Redesigning a minibinder for a CheW-like domain

A methionine, set in a loop between two prolines, marked the binding site on the target, a CheW-like domain-containing protein from Eubacteriales. A 70-residue minibinder faced this site with its third and fourth helices.

Target sequence: MSMEEQKFVIFQLADQRYGMHLMRVNGIEQDYHVIPVPNAPEGISGIINLRGIVIPVYSLRERFGMNPRIDNPGKSLLVTNSHGTLLAYEVDAVEEIEEVSKECINPMPSVASNEETSFMEWVLHIGNDIVIAINVDKVLSEDAKQLVDQLIEENQ

Starting binder: GEIEELAEEFSKGDLKKVESLLSKHERKVFKAFLPFARILLKKGKTREVLEELAYVFEAFLKFYQEFFNQ

The predicted pose of the binder on its target:
Amino acid sequence: MSMEEQKFVIFQLADQRYGMHLMRVNGIEQDYHVIPVPNAPEGISGIINLRGIVIPVYSLRERFGMNPRIDNPGKSLLVTNSHGTLLAYEVDAVEEIEEVSKECINPMPSVASNEETSFMEWVLHIGNDIVIAINVDKVLSEDAKQLVDQLIEENQ
Amino acid sequence: GEIEELAEEFSKGDLKKVESLLSKHERKVFKAFLPFARILLKKGKTREVLEELAYVFEAFLKFYQEFFNQ
């Protein structure tokens, strides 16, 4: 792989394309069953048991302020690793992996970034399209990370 | 000018009307901006939130003018 290119997993929410770094994705799951958890933190729809490992499921639609999508047989989980913590992000669909040149990877304009939006960290230029890429480490607030850690511990 | 007109429609909270005022190129920028709009509008449609939306969209437009410069 050229050091001038990075790989992103491209996914959909509400018919728009988004990205996250491939290096942060441990796997993609399509046939899963979310087990509801009482008193789940905001955004957490439940847990899955992936080959004996408990992984919380987080709704990216909810994180982006979107309404839930009920009938989506194509929905998928992006199982990610953020500094040793596994979290599954539920998305409308996973499309492809794109190799993106450094010249086509730009930081989000600083005026657009605040605590609520900082997880949308990069703007990718792919063909004639503009694709927002998220930073997996910033999707959860610090308070939410603590609740997620407790959820994992309680359901091991 | 155009930013002021967009700010007025943002202050009304009518994102479909804002989109209808945009050129084809500007609509691509607007679509990339929509996640910010959705998150910020959860705070309510106050004047302060709507002015922030207009400011952020202006930043997106300037960003793309610099990169496309065509």

Nothing was measured in a laboratory: all structures and binding effects were computational predictions. A script chose the mutations and applied them to the best design so far, called the reference.

Design 1. F36E put a glutamate in helix 3, replacing a phenylalanine that lay against that methionine, the target's M108, along with A112, T117 and M120. The predicted direction for binding was downward. The variant had no reliable placement, probably because a charged group suited this largely nonpolar patch poorly.

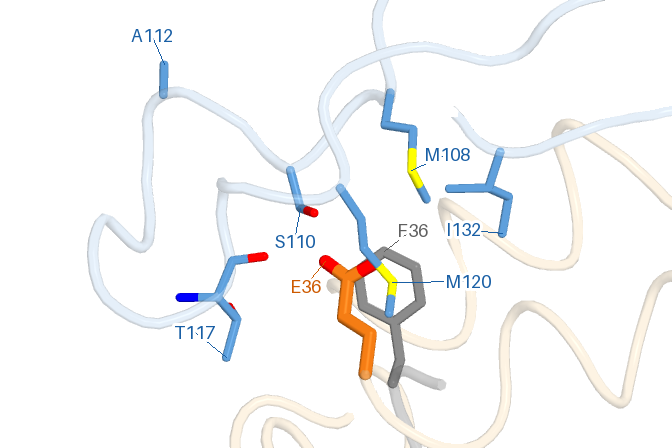
F36E, with the old side chain in gray, the new one in orange and target residues, including M108, A112 and M120, in blue. Dashes in these pictures mark polar contacts in a single prediction; the discussion ignores those that don't recur across predictions.

Design 2. F67W enlarged a helix 4 ring that touched the target's N106 and H125. Predicted binding resembled that of the reference, which stayed in place. Tryptophan kept both neighbors and reached the target's C104, while the binder's Y64 lost contact with H125, so gain and loss may have canceled.

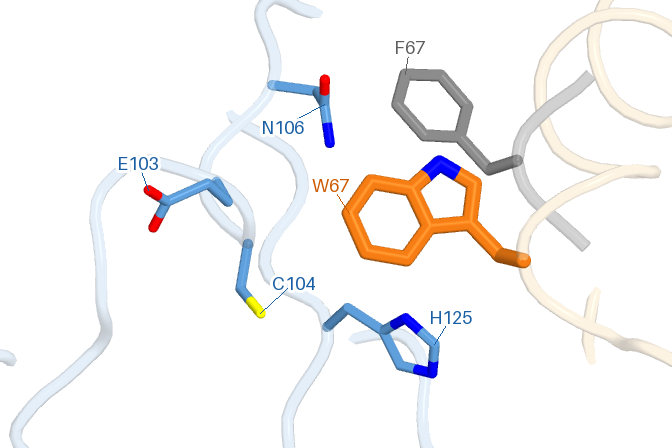
F67W beside the target's C104, N106 and H125.

Design 3. P35Y/K42T/Y64I altered both contacting helices. On the target, the proline had touched Y18, F64 and M120, the lysine G65, and the tyrosine V123, H125 and I130. With these mutations, the modeled complex seemed more loosely bound. No dependable arrangement emerged. Tyrosine may have been too bulky for the proline's space, but no mutation could be blamed individually.

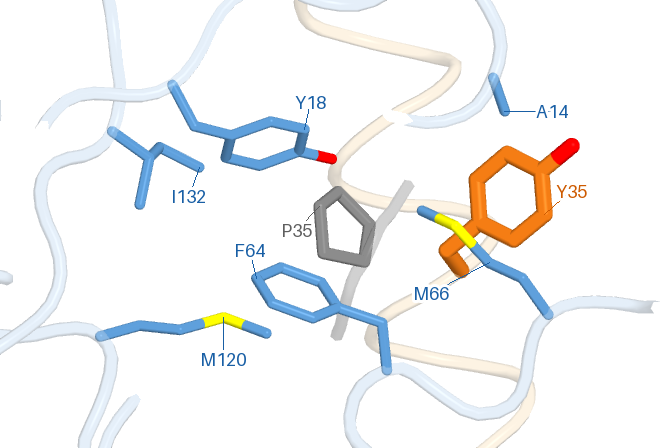
P35Y among the target's Y18, F64 and M120.

Design 4. Y64L removed the helix 4 ring that rested on the target's V123, H125 and I130. Computed affinity appeared unchanged, and the mutation was not kept. Leucine touched only I130, which the binder's A32 no longer reached. The aromatic ring was apparently dispensable in this setting.

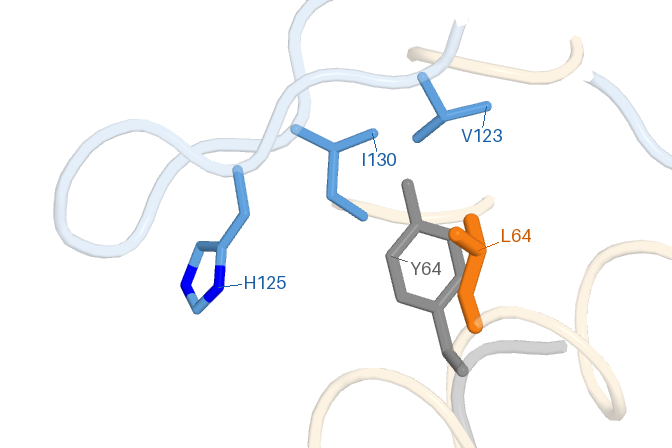
Y64L facing the target's V123, H125 and I130.

Design 5. K42R/A59V changed a helix 3 lysine next to the target's G65 and a helix 4 alanine against its V111. The predicted shift in binding was essentially none, so the reference stood. Arginine stayed by G65, and valine added the target's P109 to V111. Both substitutions preserved the local chemistry, perhaps explaining the tie.

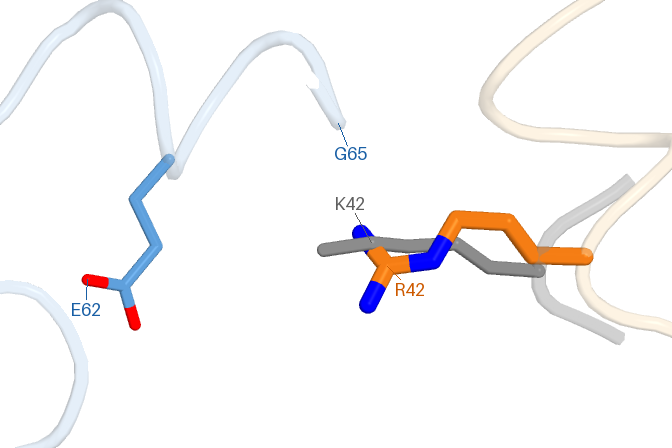
K42R near the target's E62 and G65.

Design 6. F60Q placed a polar amide in helix 4, where phenylalanine had met the target's M108 and A112. The variant's predicted binding trailed that of the reference. Its position on the target was uncertain. Glutamine is costly to pull out of water, and these nonpolar neighbors probably offered little in return.

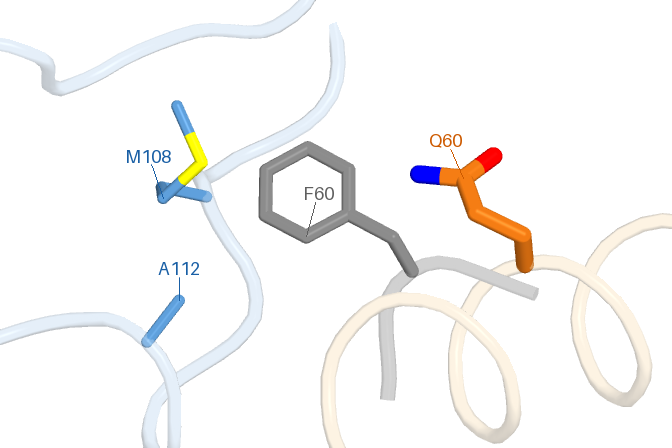
F60Q, laid onto the reference's pose, with the target's M108 and A112.

Design 7. F63I/F67W replaced two helix 4 phenylalanines, the first touching the target's N106 and P109, the second its N106 and H125. With this pair, the modeled complex seemed more tightly bound, and it became the reference. Isoleucine met the target's P109 and V123, while tryptophan spread across N106, V123, L124, H125 and I130. Since F67W alone had made little difference, the smaller neighbor may have let the indole settle against the target's strands. F63I was not tested alone.

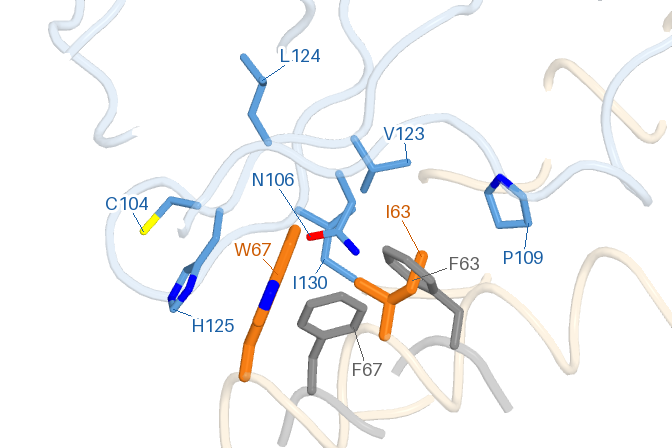
F63I/F67W with the target's N106, P109, V123, H125 and I130.

Design 8. F36Q exchanged the helix 3 ring, now surrounded by the target's M108, A112, T117, M120 and I132, for a neutral amide. Computed affinity appeared far lower than the reference's. No trustworthy binding arrangement was found. Read alongside F36E, this suggested that losing the large hydrophobic ring was harmful even without adding a charge.

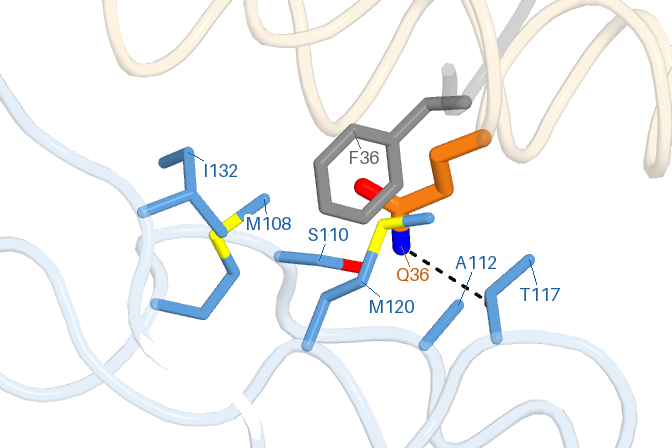
F36Q among the target's M108, A112, T117, M120 and I132.

Design 9. A32T/P35Y/Y64M changed an alanine and a tyrosine that both touched the target's I130, plus the proline against its Y18, F64 and M120. Predicted binding moved sharply downward. The new contacts could not be assigned reliably. P35Y was shared with design 3, making crowding there a plausible cause, though its companions could also have contributed.

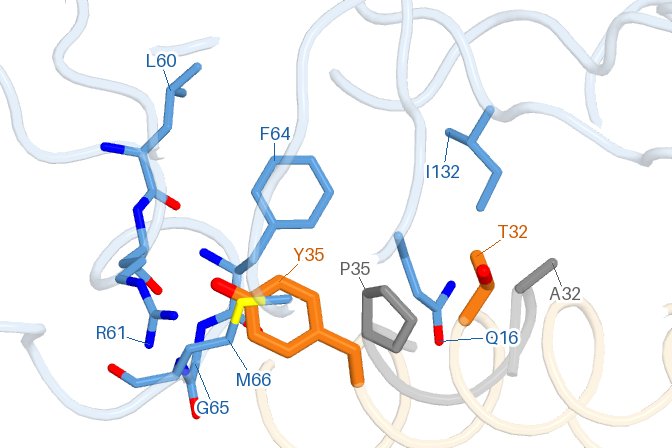
A32T/P35Y, laid onto the reference's pose, near the target's Q16, F64 and I132.

Design 10. L40W enlarged a helix 3 leucine that only grazed the target's N114 and T117. Predicted binding surpassed that of the reference, and the mutation was carried forward. Tryptophan lay against the target's A112 and N114, probably filling space that leucine had left open. Elsewhere, the binder's F60 gained target residue I132, and the binder's I39 lost target residue F64.

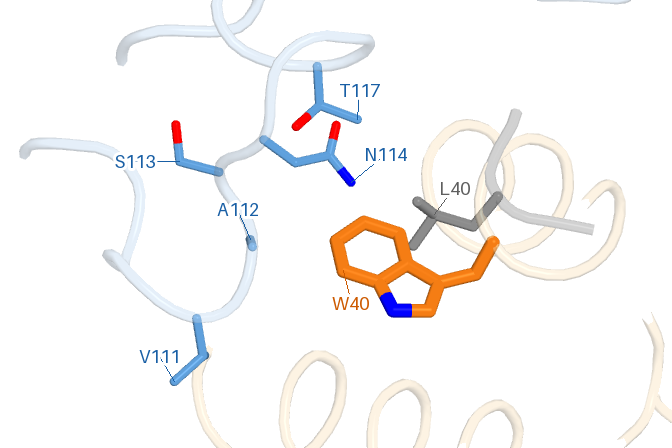
L40W beside the target's A112, N114 and T117.

Design 11. K31F/F60W replaced a helix 3 lysine that brushed the target's Q16 and the phenylalanine against its M108 and I132. With both mutations, the modeled complex seemed more loosely bound. Yet the binder's F31 made a backbone hydrogen bond to Q16, and tryptophan added the target's P109 and V123. The contacts did not explain the decline, although the larger ring may have fitted awkwardly.

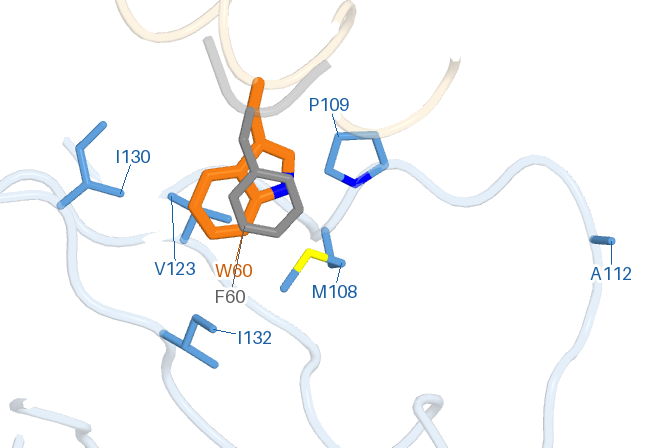
F60W among the target's M108, P109, V123 and I132.

Design 12. W67Y replaced the tryptophan that hydrogen-bonded to the target's N106 and also covered V123, L124, H125 and I130. The variant's computed affinity appeared much lower. Tyrosine touched just the target's C104 and H125, without the hydrogen bond. Like the original phenylalanine, it seemed unable to span the strand surface that tryptophan covered when next to the binder's I63.

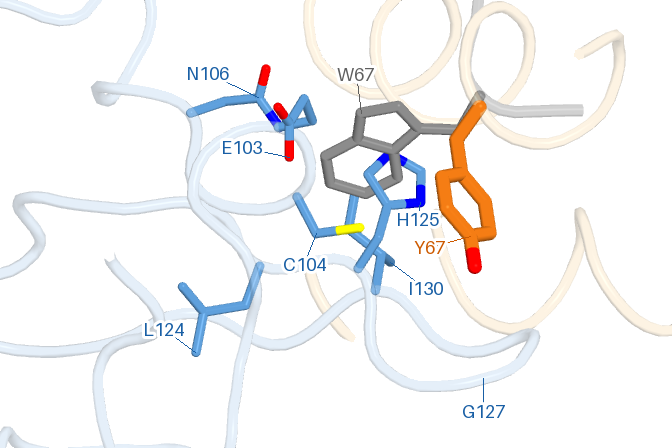
W67Y with the target's C104, N106, H125 and I130.

Design 13. K31S shortened the helix 3 lysine that skimmed the target's Q16. Predicted binding moved in neither direction, and the lysine stayed. Serine made similarly faint contact, suggesting that this side chain contributed little.

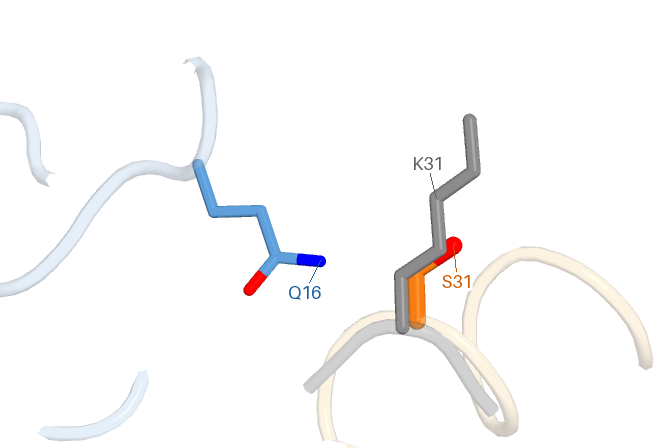
K31S beside the target's Q16.

Design 14. E52R reversed the charge of a helix 4 glutamate that had no lasting target contact in the reference. The variant was predicted to surpass the reference in binding and took its place. Arginine lay against the target's V111 and hydrogen-bonded to the backbone of V111 and S113, while the binder's W40 gained a hydrogen bond to target residue N114. Arginine's reach and hydrogen-bond donors likely suited the backbone carbonyls there.

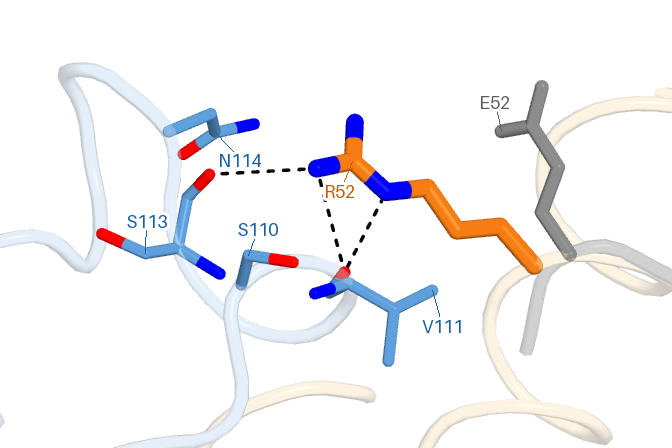
E52R near the target's V111, S113 and N114.

Design 15. K28Q/R52Q neutralized that arginine, bonded to the target's V111 and S113, and a helix 3 lysine that bonded to its N128 backbone and formed a salt bridge with D129. The modeled complex seemed looser. The glutamines kept the backbone bonds to N128 and V111, but the salt bridge and the S113 bond disappeared. Either loss could have mattered.

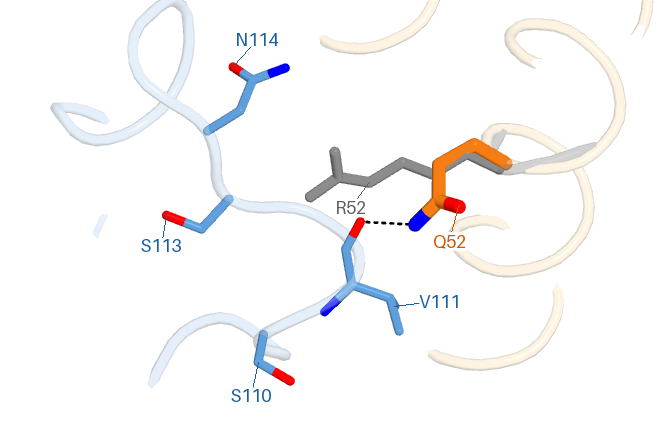
R52Q near the target's V111 and S113.

Design 16. E2R/Y55K/F60L changed a helix 1 glutamate without stable target contact, a helix 4 tyrosine grazing the target's V111, and the phenylalanine against its M108, P109, I130 and I132. Computed affinity appeared higher, and all three mutations entered the reference. Arginine found no steady partner, lysine still only grazed V111, and leucine retained just P109. However, the binder's A32 and I63 gained the target's I132 and V123, respectively. A smaller residue at position 60 may have let the helices settle, but the added positive charge could also have helped.

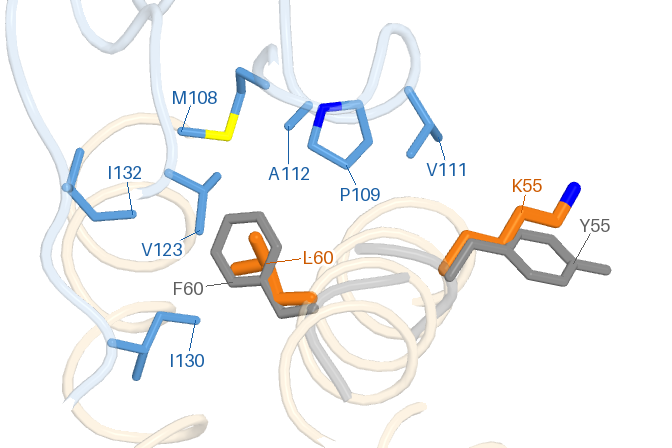
Y55K/F60L with the target's M108, P109, V111 and I132.

Design 17. R47K/F68I altered helix 4 at an arginine with no regular target partner and a phenylalanine touching the target's H125 and N128. Predicted binding showed no clear movement, so neither mutation was kept. Neither new residue held a target contact, but the binder's L60 and W67 gained packing against the target's V123 and N106, respectively, possibly compensating.

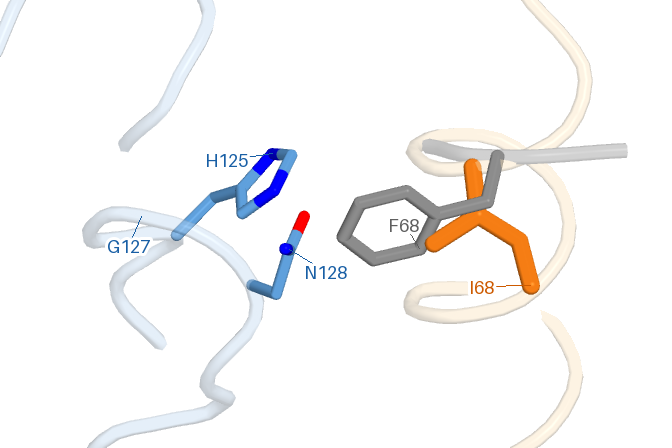
F68I near the target's H125, G127 and N128.

Design 18. G1S/L61I/F68I again replaced the ring against the target's H125 and N128, along with the binder's first residue and a helix 4 leucine, both lacking steady target contacts. Predicted binding resembled that of the reference, which was retained. None of the new residues engaged the target, and the gains elsewhere matched design 17, again suggesting that the ring was replaceable.

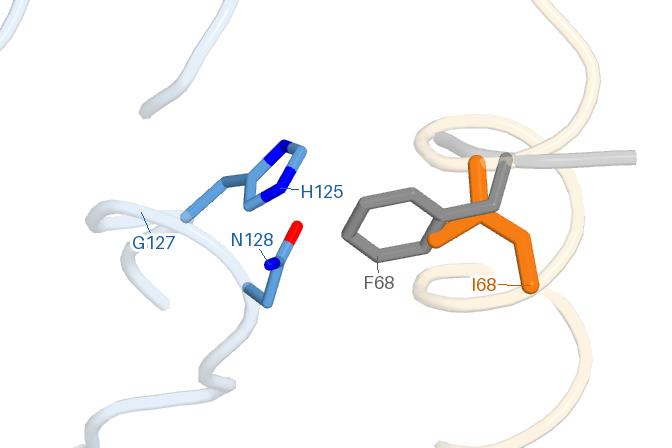
F68I alongside the target's H125, G127 and N128.

Design 19. K55R swapped the helix 4 lysine that lightly touched the target's V111 for another positive residue. The modeled complex seemed just as tightly bound, and the lysine stayed. Arginine made fuller contact with V111, apparently too small a gain to matter.

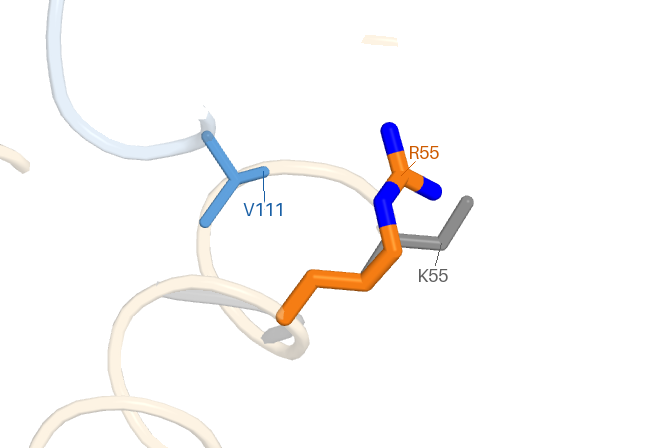
K55R beside the target's V111.

The best overall was design 16, carrying E2R/L40W/E52R/Y55K/F60L/F63I/F67W. Its predicted binding was far better than that of the starting binder, and its interface was modeled with confidence.

Final binder: GRIEELAEEFSKGDLKKVESLLSKHERKVFKAFLPFARIWLKKGKTREVLERLAKVFEALLKIYQEWFNQ

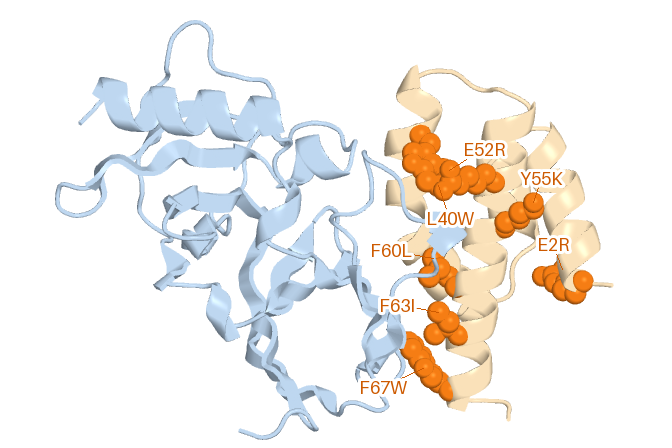
The final complex, with the target in pale blue, the binder in pale orange and side chains that differ from the start as orange spheres.

Taken together, the predictions favored a hydrophobic center supplied by helix 3. The binder's F36 covered the target's M108, A112, T117 and M120, with the compact P35 and the nonpolar I39 alongside it, and tryptophan at position 40 extended the interface to the target's N114. On helix 4, they favored tryptophan at 67 paired with isoleucine at 63, facing the target's strands, and a nonpolar residue at 60, where leucine was part of the best combination.

Around that center, the predictions favored long, positive hydrogen-bond donors: arginine at binder position 52 for the target's V111 and S113 backbone, and possibly lysine at 28 for its N128 and D129. Binder positions 31, 55, 64 and 68 tolerated some change. The choices to avoid were polar side chains at 36 or 60 and tyrosine at 67. Less certainly, since they appeared only alongside other mutations, the predictions also disfavored tyrosine at 35 and tryptophan at 60.